Substitutions in a minibinder against a Chryseobacterium transferase domain

The target is a 4'-phosphopantetheinyl transferase domain-containing protein from Chryseobacterium. Its site is formed largely by helices and loops and mixes hydrophobic, polar and charged side chains.

Target sequence: MKVISLPNDIHLLYTYADETKNGVAEDLANSFFGKKTIIEKGKNGEPFIKDSEYYISISHSRHLVICAVSRKPIGVDIEWKREIGEKCYSFINRLYGHIMPVYHVNDWVKLEALVKMLQLKLINAYQSEIDIGSVYFEEINIDDEYACAVCHKK

Starting binder, a helical miniprotein of 86 residues: MLGQLRGDLDEVWDMAERDPQRAILQLKVIVVQLGKRGSPAYDRLIERVLELSKDPGPPERIREAVRAIREAVTRVEERERAEAAQ

Here is the predicted structure of the unmutated complex.
Amino acid sequence: MKVISLPNDIHLLYTYADETKNGVAEDLANSFFGKKTIIEKGKNGEPFIKDSEYYISISHSRHLVICAVSRKPIGVDIEWKREIGEKCYSFINRLYGHIMPVYHVNDWVKLEALVKMLQLKLINAYQSEIDIGSVYFEEINIDDEYACAVCHKK
Amino acid sequence: MLGQLRGDLDEVWDMAERDPQRAILQLKVIVVQLGKRGSPAYDRLIERVLELSKDPGPPERIREAVRAIREAVTRVEERERAEAAQ
């Protein structure tokens, strides 16, 4: 397990894992907290740690699994970089461009991290009033083949 | 993995009759996720969902789109597994 600690009590826990391996996020959390943790899913599929003061956000892509933990609402997304067609970006912006424009995979992971921080499903974010001026994004360079972003409130 | 997209497709299948507008919106979101994963069927899937959005028709048209998208999910899973074996 590797740990990146950011200001404001934000901790990024990550490892390289076989995509078929289950329980990697639980293993990361257990190692960080030094005890067995129980990760459950809320109404919108959002992960939470049972009986904990910490929020957790989980993402995986290809061979990377990442968790963000914080005492405040937090979202993380990671994506292996691949070429994405202009039709895909056009369609994304048709649905979500009013929240934030998406022209690069780095923008995409920010949008996903934001939606996770708000504990929304992506489908419900379309209808939501979101004040993007009230959040911070951090772009994290874990691996040059991946785009990774964290979202938290100001 | 892609298991969450399969669950979402099952929800669309069940929803196609009672709330077709929300079912079609969910399909748009699923196709976006497949585009992010680099599905080679993406252009055809977008065209299908946009035509469905213009003219939903009976619930069977939504369910036909679900079947096509399930196939695309399977192809992405197979490709990603093959890439991971390299």

However plausible they look, the structures and binding effects described here are computed, not measured. Each mutant is built on the best design so far, the incumbent, and compared with it. Residues belong to the binder unless marked as the target's.

1. Problem: K28, in helix 2, lies against target F91 and L95. What does K28W do? Solution: It is predicted to weaken binding greatly. No reliable bound structure emerges, so we can only suspect that the bulky indole does not fit.

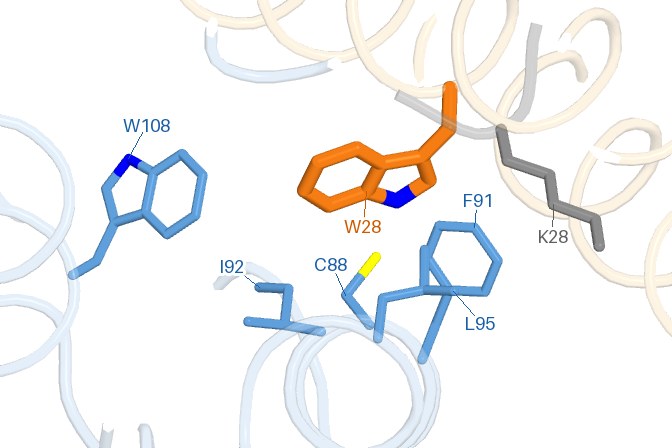
K28W near target F91 and L95, with the old side chain gray, the new one orange and target residues blue. Here and below, any dashes link polar atoms that lie close in one sampled model; the description keeps to bonds found in a majority of the models.

2. Problem: R22, in helix 2, hydrogen-bonds to target N124. How does R22Q fare? Solution: The mutant is predicted to bind much worse. Glutamine only grazes target I123 and Q127, which suggests that losing a hydrogen bond here without replacement is costly.

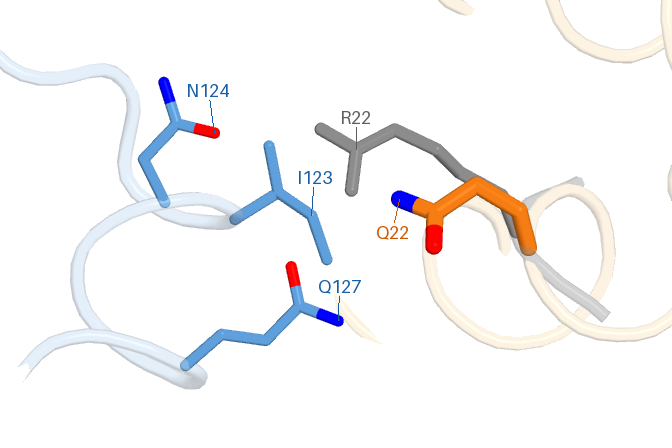
R22Q beside target I123, N124 and Q127.

3. Problem: M1, at the amino terminus, brushes target E19 and H60. What follows from M1E? Solution: It is expected to hurt. The new carboxylate sits near target E79, and the two negative charges probably repel.

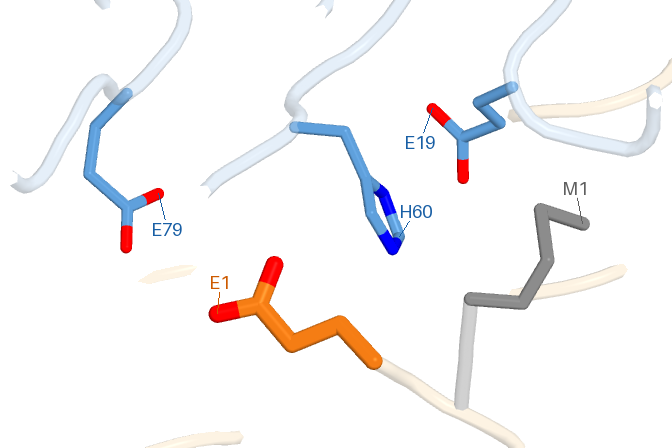
M1E with target E19, H60 and E79.

4. Problem: Q21, in helix 2, has no lasting target contact, while Y42, in helix 3, rests on target K87 and C88. What about Q21R+Y42F? Solution: The pair is predicted to strengthen binding and gives a new incumbent. F42 keeps the same partners without the hydroxyl, and R21 stays uninvolved. Elsewhere, E83 gains a backbone hydrogen bond with target R62, while K36 loses salt bridges to target D77 and E112. Neither substitution can be credited alone.

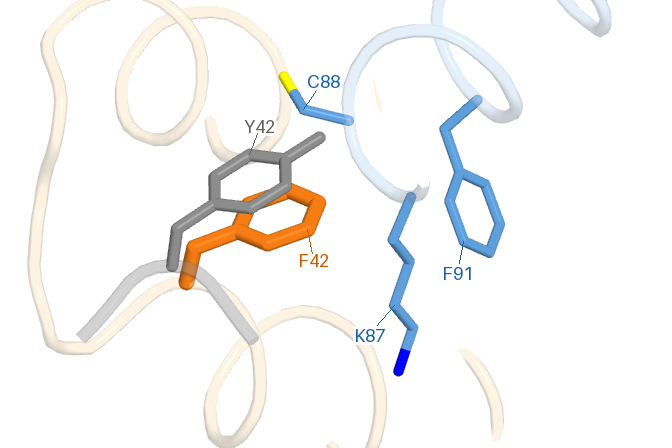
Y42F beside target K87, C88 and F91.

5. Problem: Q33, in helix 2, touches target L122, and E83, in helix 4, bonds with target R62 and forms a salt bridge to target R82. What does Q33M+E83R do? Solution: It is expected to hurt badly. M33 adds contact with target W108, but R83 loses both interactions and brings positive charge near target R62. The charge reversal is a likely cause, though it is not tested alone.

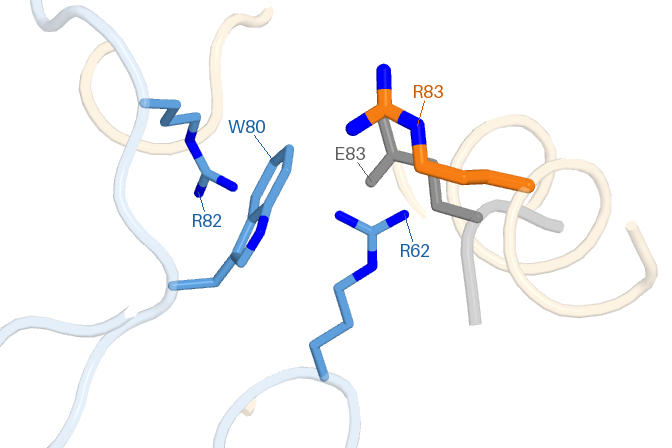
E83R with target R62, W80 and R82.

6. Problem: R37, in helix 2, makes a backbone hydrogen bond with target R82. How does R37D compare? Solution: Binding is predicted to weaken sharply. The bond survives, but aspartate lies near target E79, again suggesting repulsion.

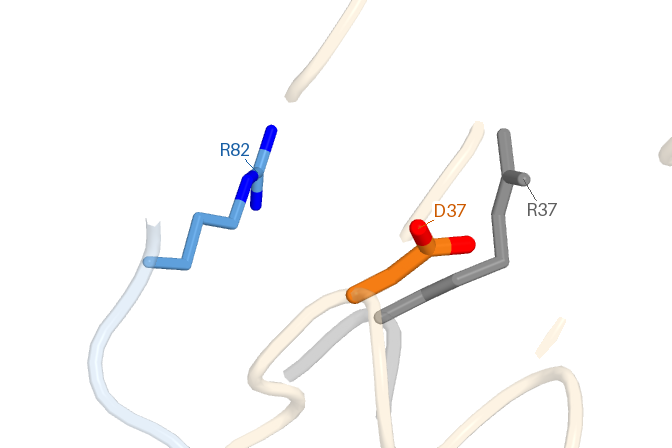
R37D beside target R82.

7. Problem: L25, in helix 2, leans on target Y126, and the terminal Q86 skims target R62 and H63. What comes of L25Y+Q86H? Solution: Predicted binding is about the same, so the incumbent stays. Y25 also reaches target L95, while H86 has no steady partner. Position 25 apparently has room for a ring.

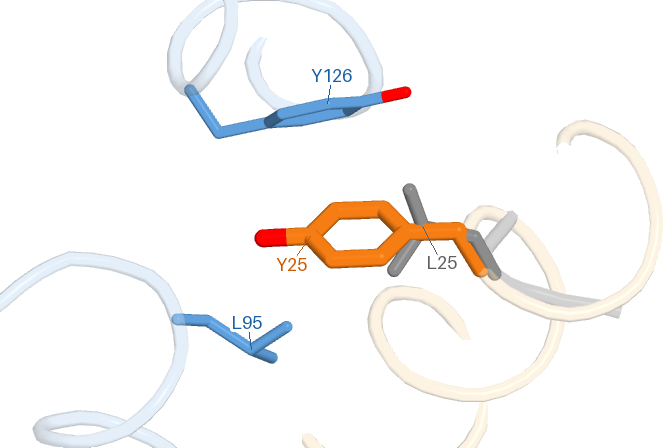
L25Y with target L95 and Y126.

8. Problem: M1 brushes target H60, R22 hydrogen-bonds to target N124 and Q127, and Q33 touches target L122. What about M1T+R22T+Q33M? Solution: This mutant is predicted to bind worse. Positions 1 and 33 keep their contacts, but the short T22 makes none, so the missing hydrogen bonds may be responsible.

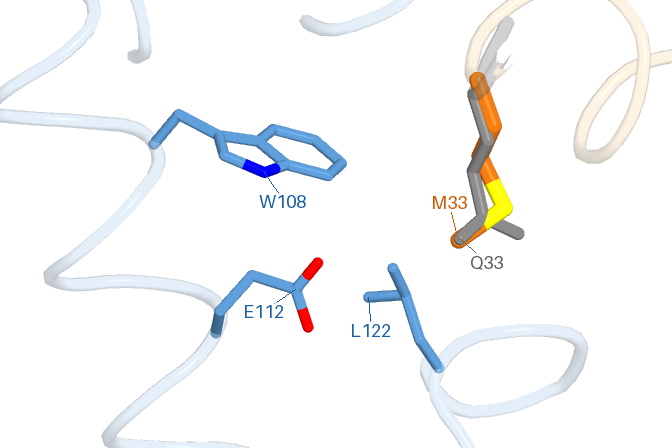
Q33M near target W108, E112 and L122.

9. Problem: V12, in helix 1, and R75, in helix 4, lack steady target contacts, while R22 bonds to target N124 and Q127. What does V12A+R22Q+R75E do? Solution: It is expected to help, and the mutant becomes the incumbent. Q22 hydrogen-bonds to target Q127, which it did not do in mutant 2, and E83 gains a salt bridge to target R62. Glutamine's effect seems to depend on the surrounding sequence, but the contacts do not reveal which substitution brings the gain.

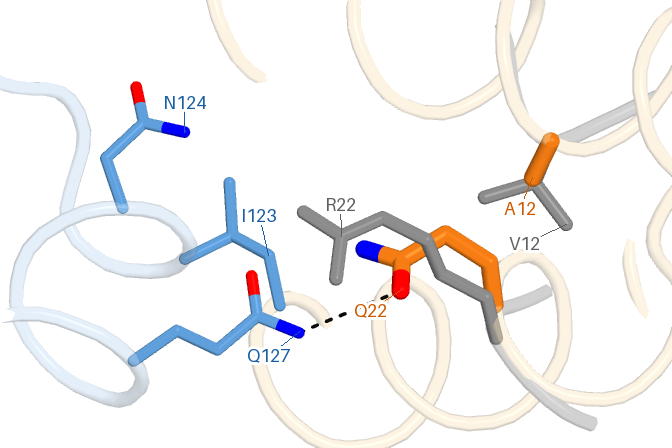
R22Q and V12A, shown with target I123, N124 and Q127.

10. Problem: In helix 2, L25 meets target I123 and Y126, and V29 meets target L122 and I123. L50, in helix 3, meets target F91. How does L25F+V29M+L50V fare? Solution: It is predicted to bind far worse, with no dependable bound arrangement. Since other mutants tolerate changes at 25 and 50, crowding by M29 is a reasonable but unproven guess.

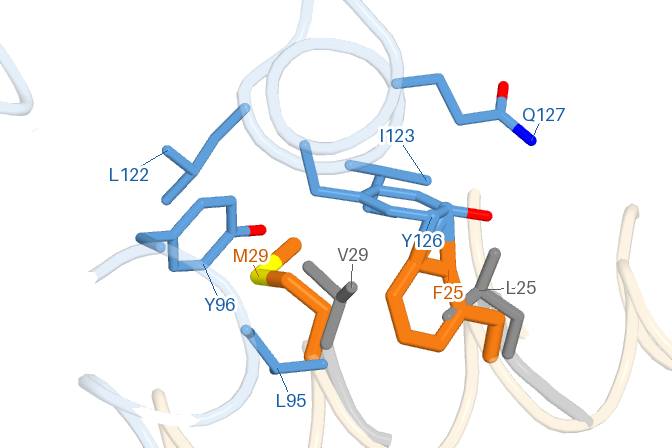
V29M and L25F near target L95, L122, I123 and Y126.

11. Problem: K36, in helix 2, forms a salt bridge to target E79 and lies against target I84 and W108. What does K36M do? Solution: It is predicted to strengthen binding and is carried forward. Methionine gives up the salt bridge but nestles among target I84, C88, Y89, I92 and W108. This largely hydrophobic pocket probably suits a flexible, uncharged side chain, which avoids the cost of stripping water from a charge.

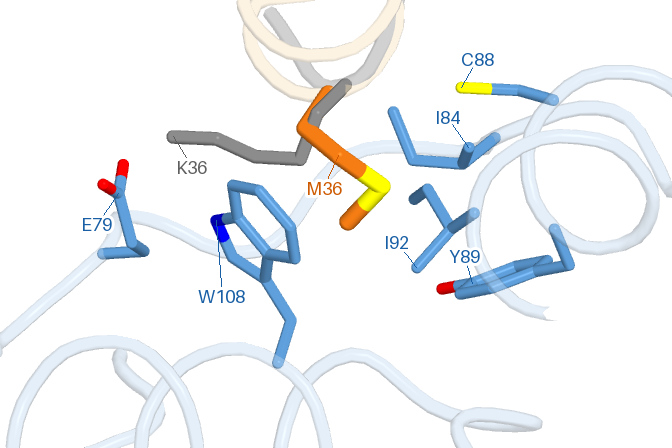
K36M among target E79, I84, C88, Y89, I92 and W108.

12. Problem: I46 and L50, in helix 3, both rest on target F91. What follows from I46S+L50F? Solution: Little change is expected, and the incumbent remains. S46 still touches target F91, while F50 only grazes target R94. V31, F42 and V49 now meet target F91, perhaps compensating.

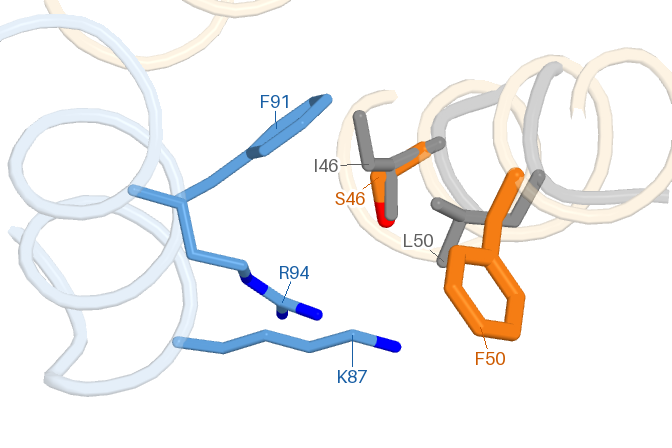
I46S and L50F with target K87, F91 and R94.

13. Problem: Q22 hydrogen-bonds to target Q127, and G35, in helix 2, lightly contacts target I84 and C88. What about Q22A+G35K? Solution: The pair is predicted to weaken binding. A22 loses the bond, and K35 settles on target I84 and C88 as M36 loses target C88 and Y89. Either disturbance could account for the result.

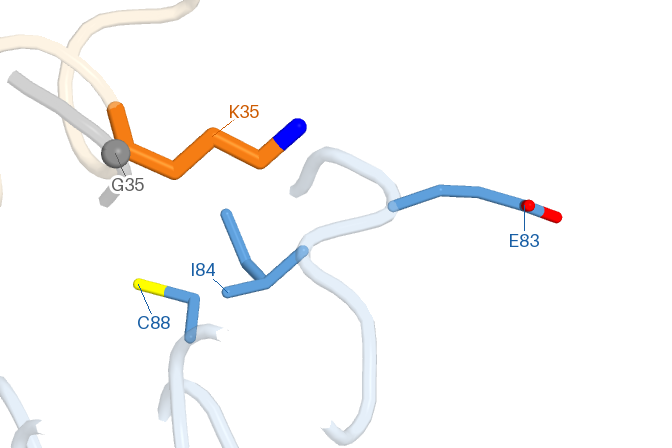
G35K beside target E83, I84 and C88.

14. Problem: E83 has a backbone hydrogen bond with target R62 and a salt bridge to target R82. How does E83Q compare? Solution: It is predicted to bind about equally and is not kept. Q83 retains the backbone bond and touches target W80, while E80 takes over the bridge to target R82, which may offset the lost charge.

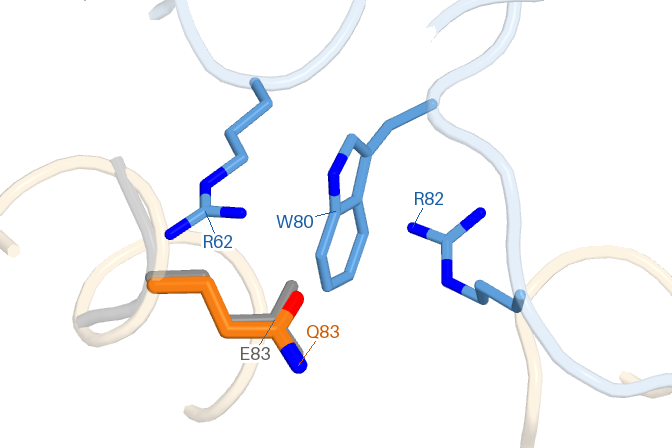
E83Q with target R62, W80 and R82.

15. Problem: L25 contacts target I123 and Y126, R37 has a backbone bond with target R82, and L50 contacts target F91. What does L25D+R37Y+L50N do? Solution: It is expected to make little difference, leaving the incumbent in place. D25 loses target I123, which Q26 picks up, and Y37 and N50 keep the old partners. E83 and Q86 lose bonds to target arginines, so the contacts do not fully explain this tolerance.

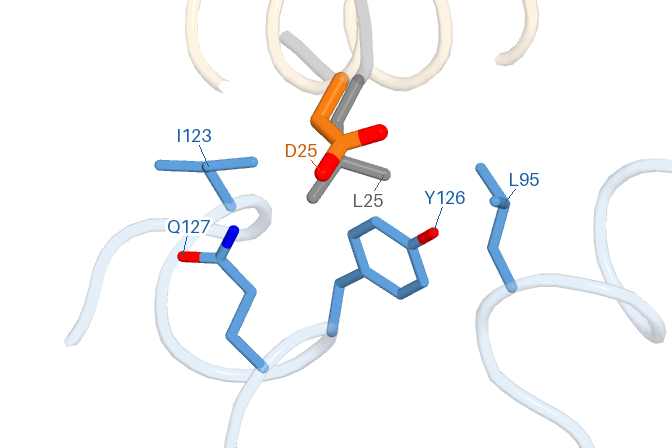
L25D near target L95, I123, Y126 and Q127.

16. Problem: Q4, in helix 1, skims target N44 and K121. What comes of Q4K? Solution: Predicted binding hardly moves, and the incumbent stays. K4 only brushes target N44, so the position is probably too peripheral to matter much.

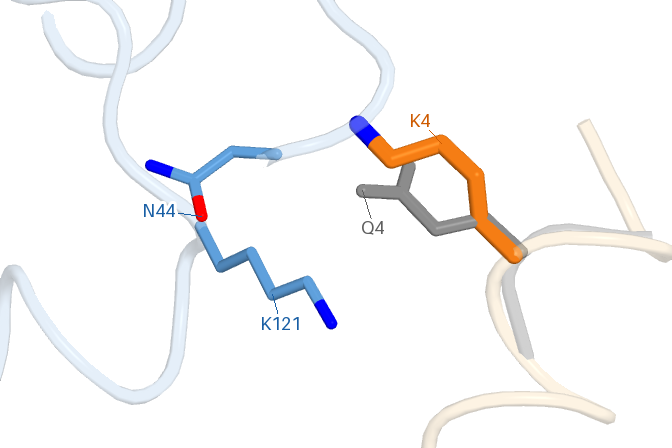
Q4K beside target N44 and K121.

17. Problem: G38, in the loop after helix 2, lightly touches target R82 and I84. How does G38Q fare? Solution: No clear change is predicted, and it is not adopted. Q38 lies against target R82 and hydrogen-bonds to the backbone of target E83. The binder's own E83 loses its bonds to target R62 and R82, so gains and losses may cancel.

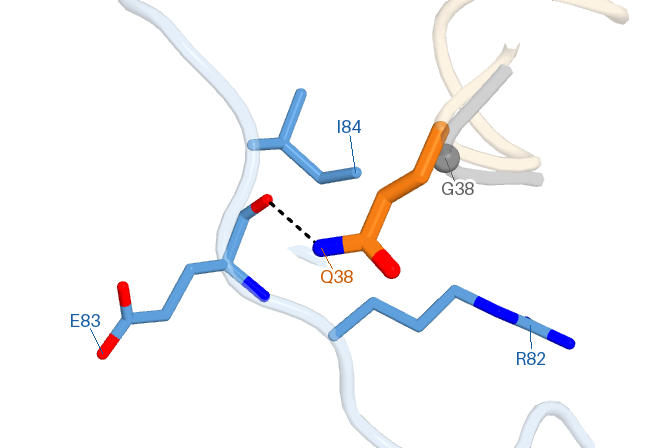
G38Q with target R82, E83 and I84.

The best design is mutant 11, which carries V12A+Q21R+R22Q+K36M+Y42F+R75E and is predicted to bind far better than the start, with a confidently modelled interface.

Final sequence: MLGQLRGDLDEAWDMAERDPRQAILQLKVIVVQLGMRGSPAFDRLIERVLELSKDPGPPERIREAVRAIREAVTEVEERERAEAAQ

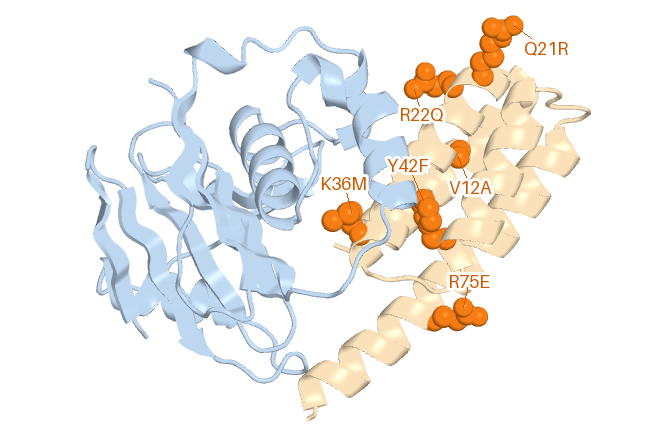
The final complex, with the target pale blue, the binder pale orange and side chains that differ from the start as orange spheres.

What does this target want from a binder? The predictions favor a hydrophobic face on helix 2, with L25 and V29 against target I123 and its neighbors, V32 against target F91, I92 and L95, and methionine at 36 in the pocket by target W108. K36M is the only predicted gain traced to one substitution. Helix 3 adds F42, I46 and L50 over target K87, C88 and F91, although positions 46 and 50, like 25, accept quite different side chains in some combinations.

Around this core, the predictions favor a side chain at 22 that can hydrogen-bond to target N124 or Q127, and an acidic or neutral polar residue at 83, facing target R62 and R82. They argue against tryptophan at 28 and against acids at 1 or 37, near target E79. Less certainly, because these came with other substitutions, they also disfavor a larger residue at 29 and a positive charge at 83.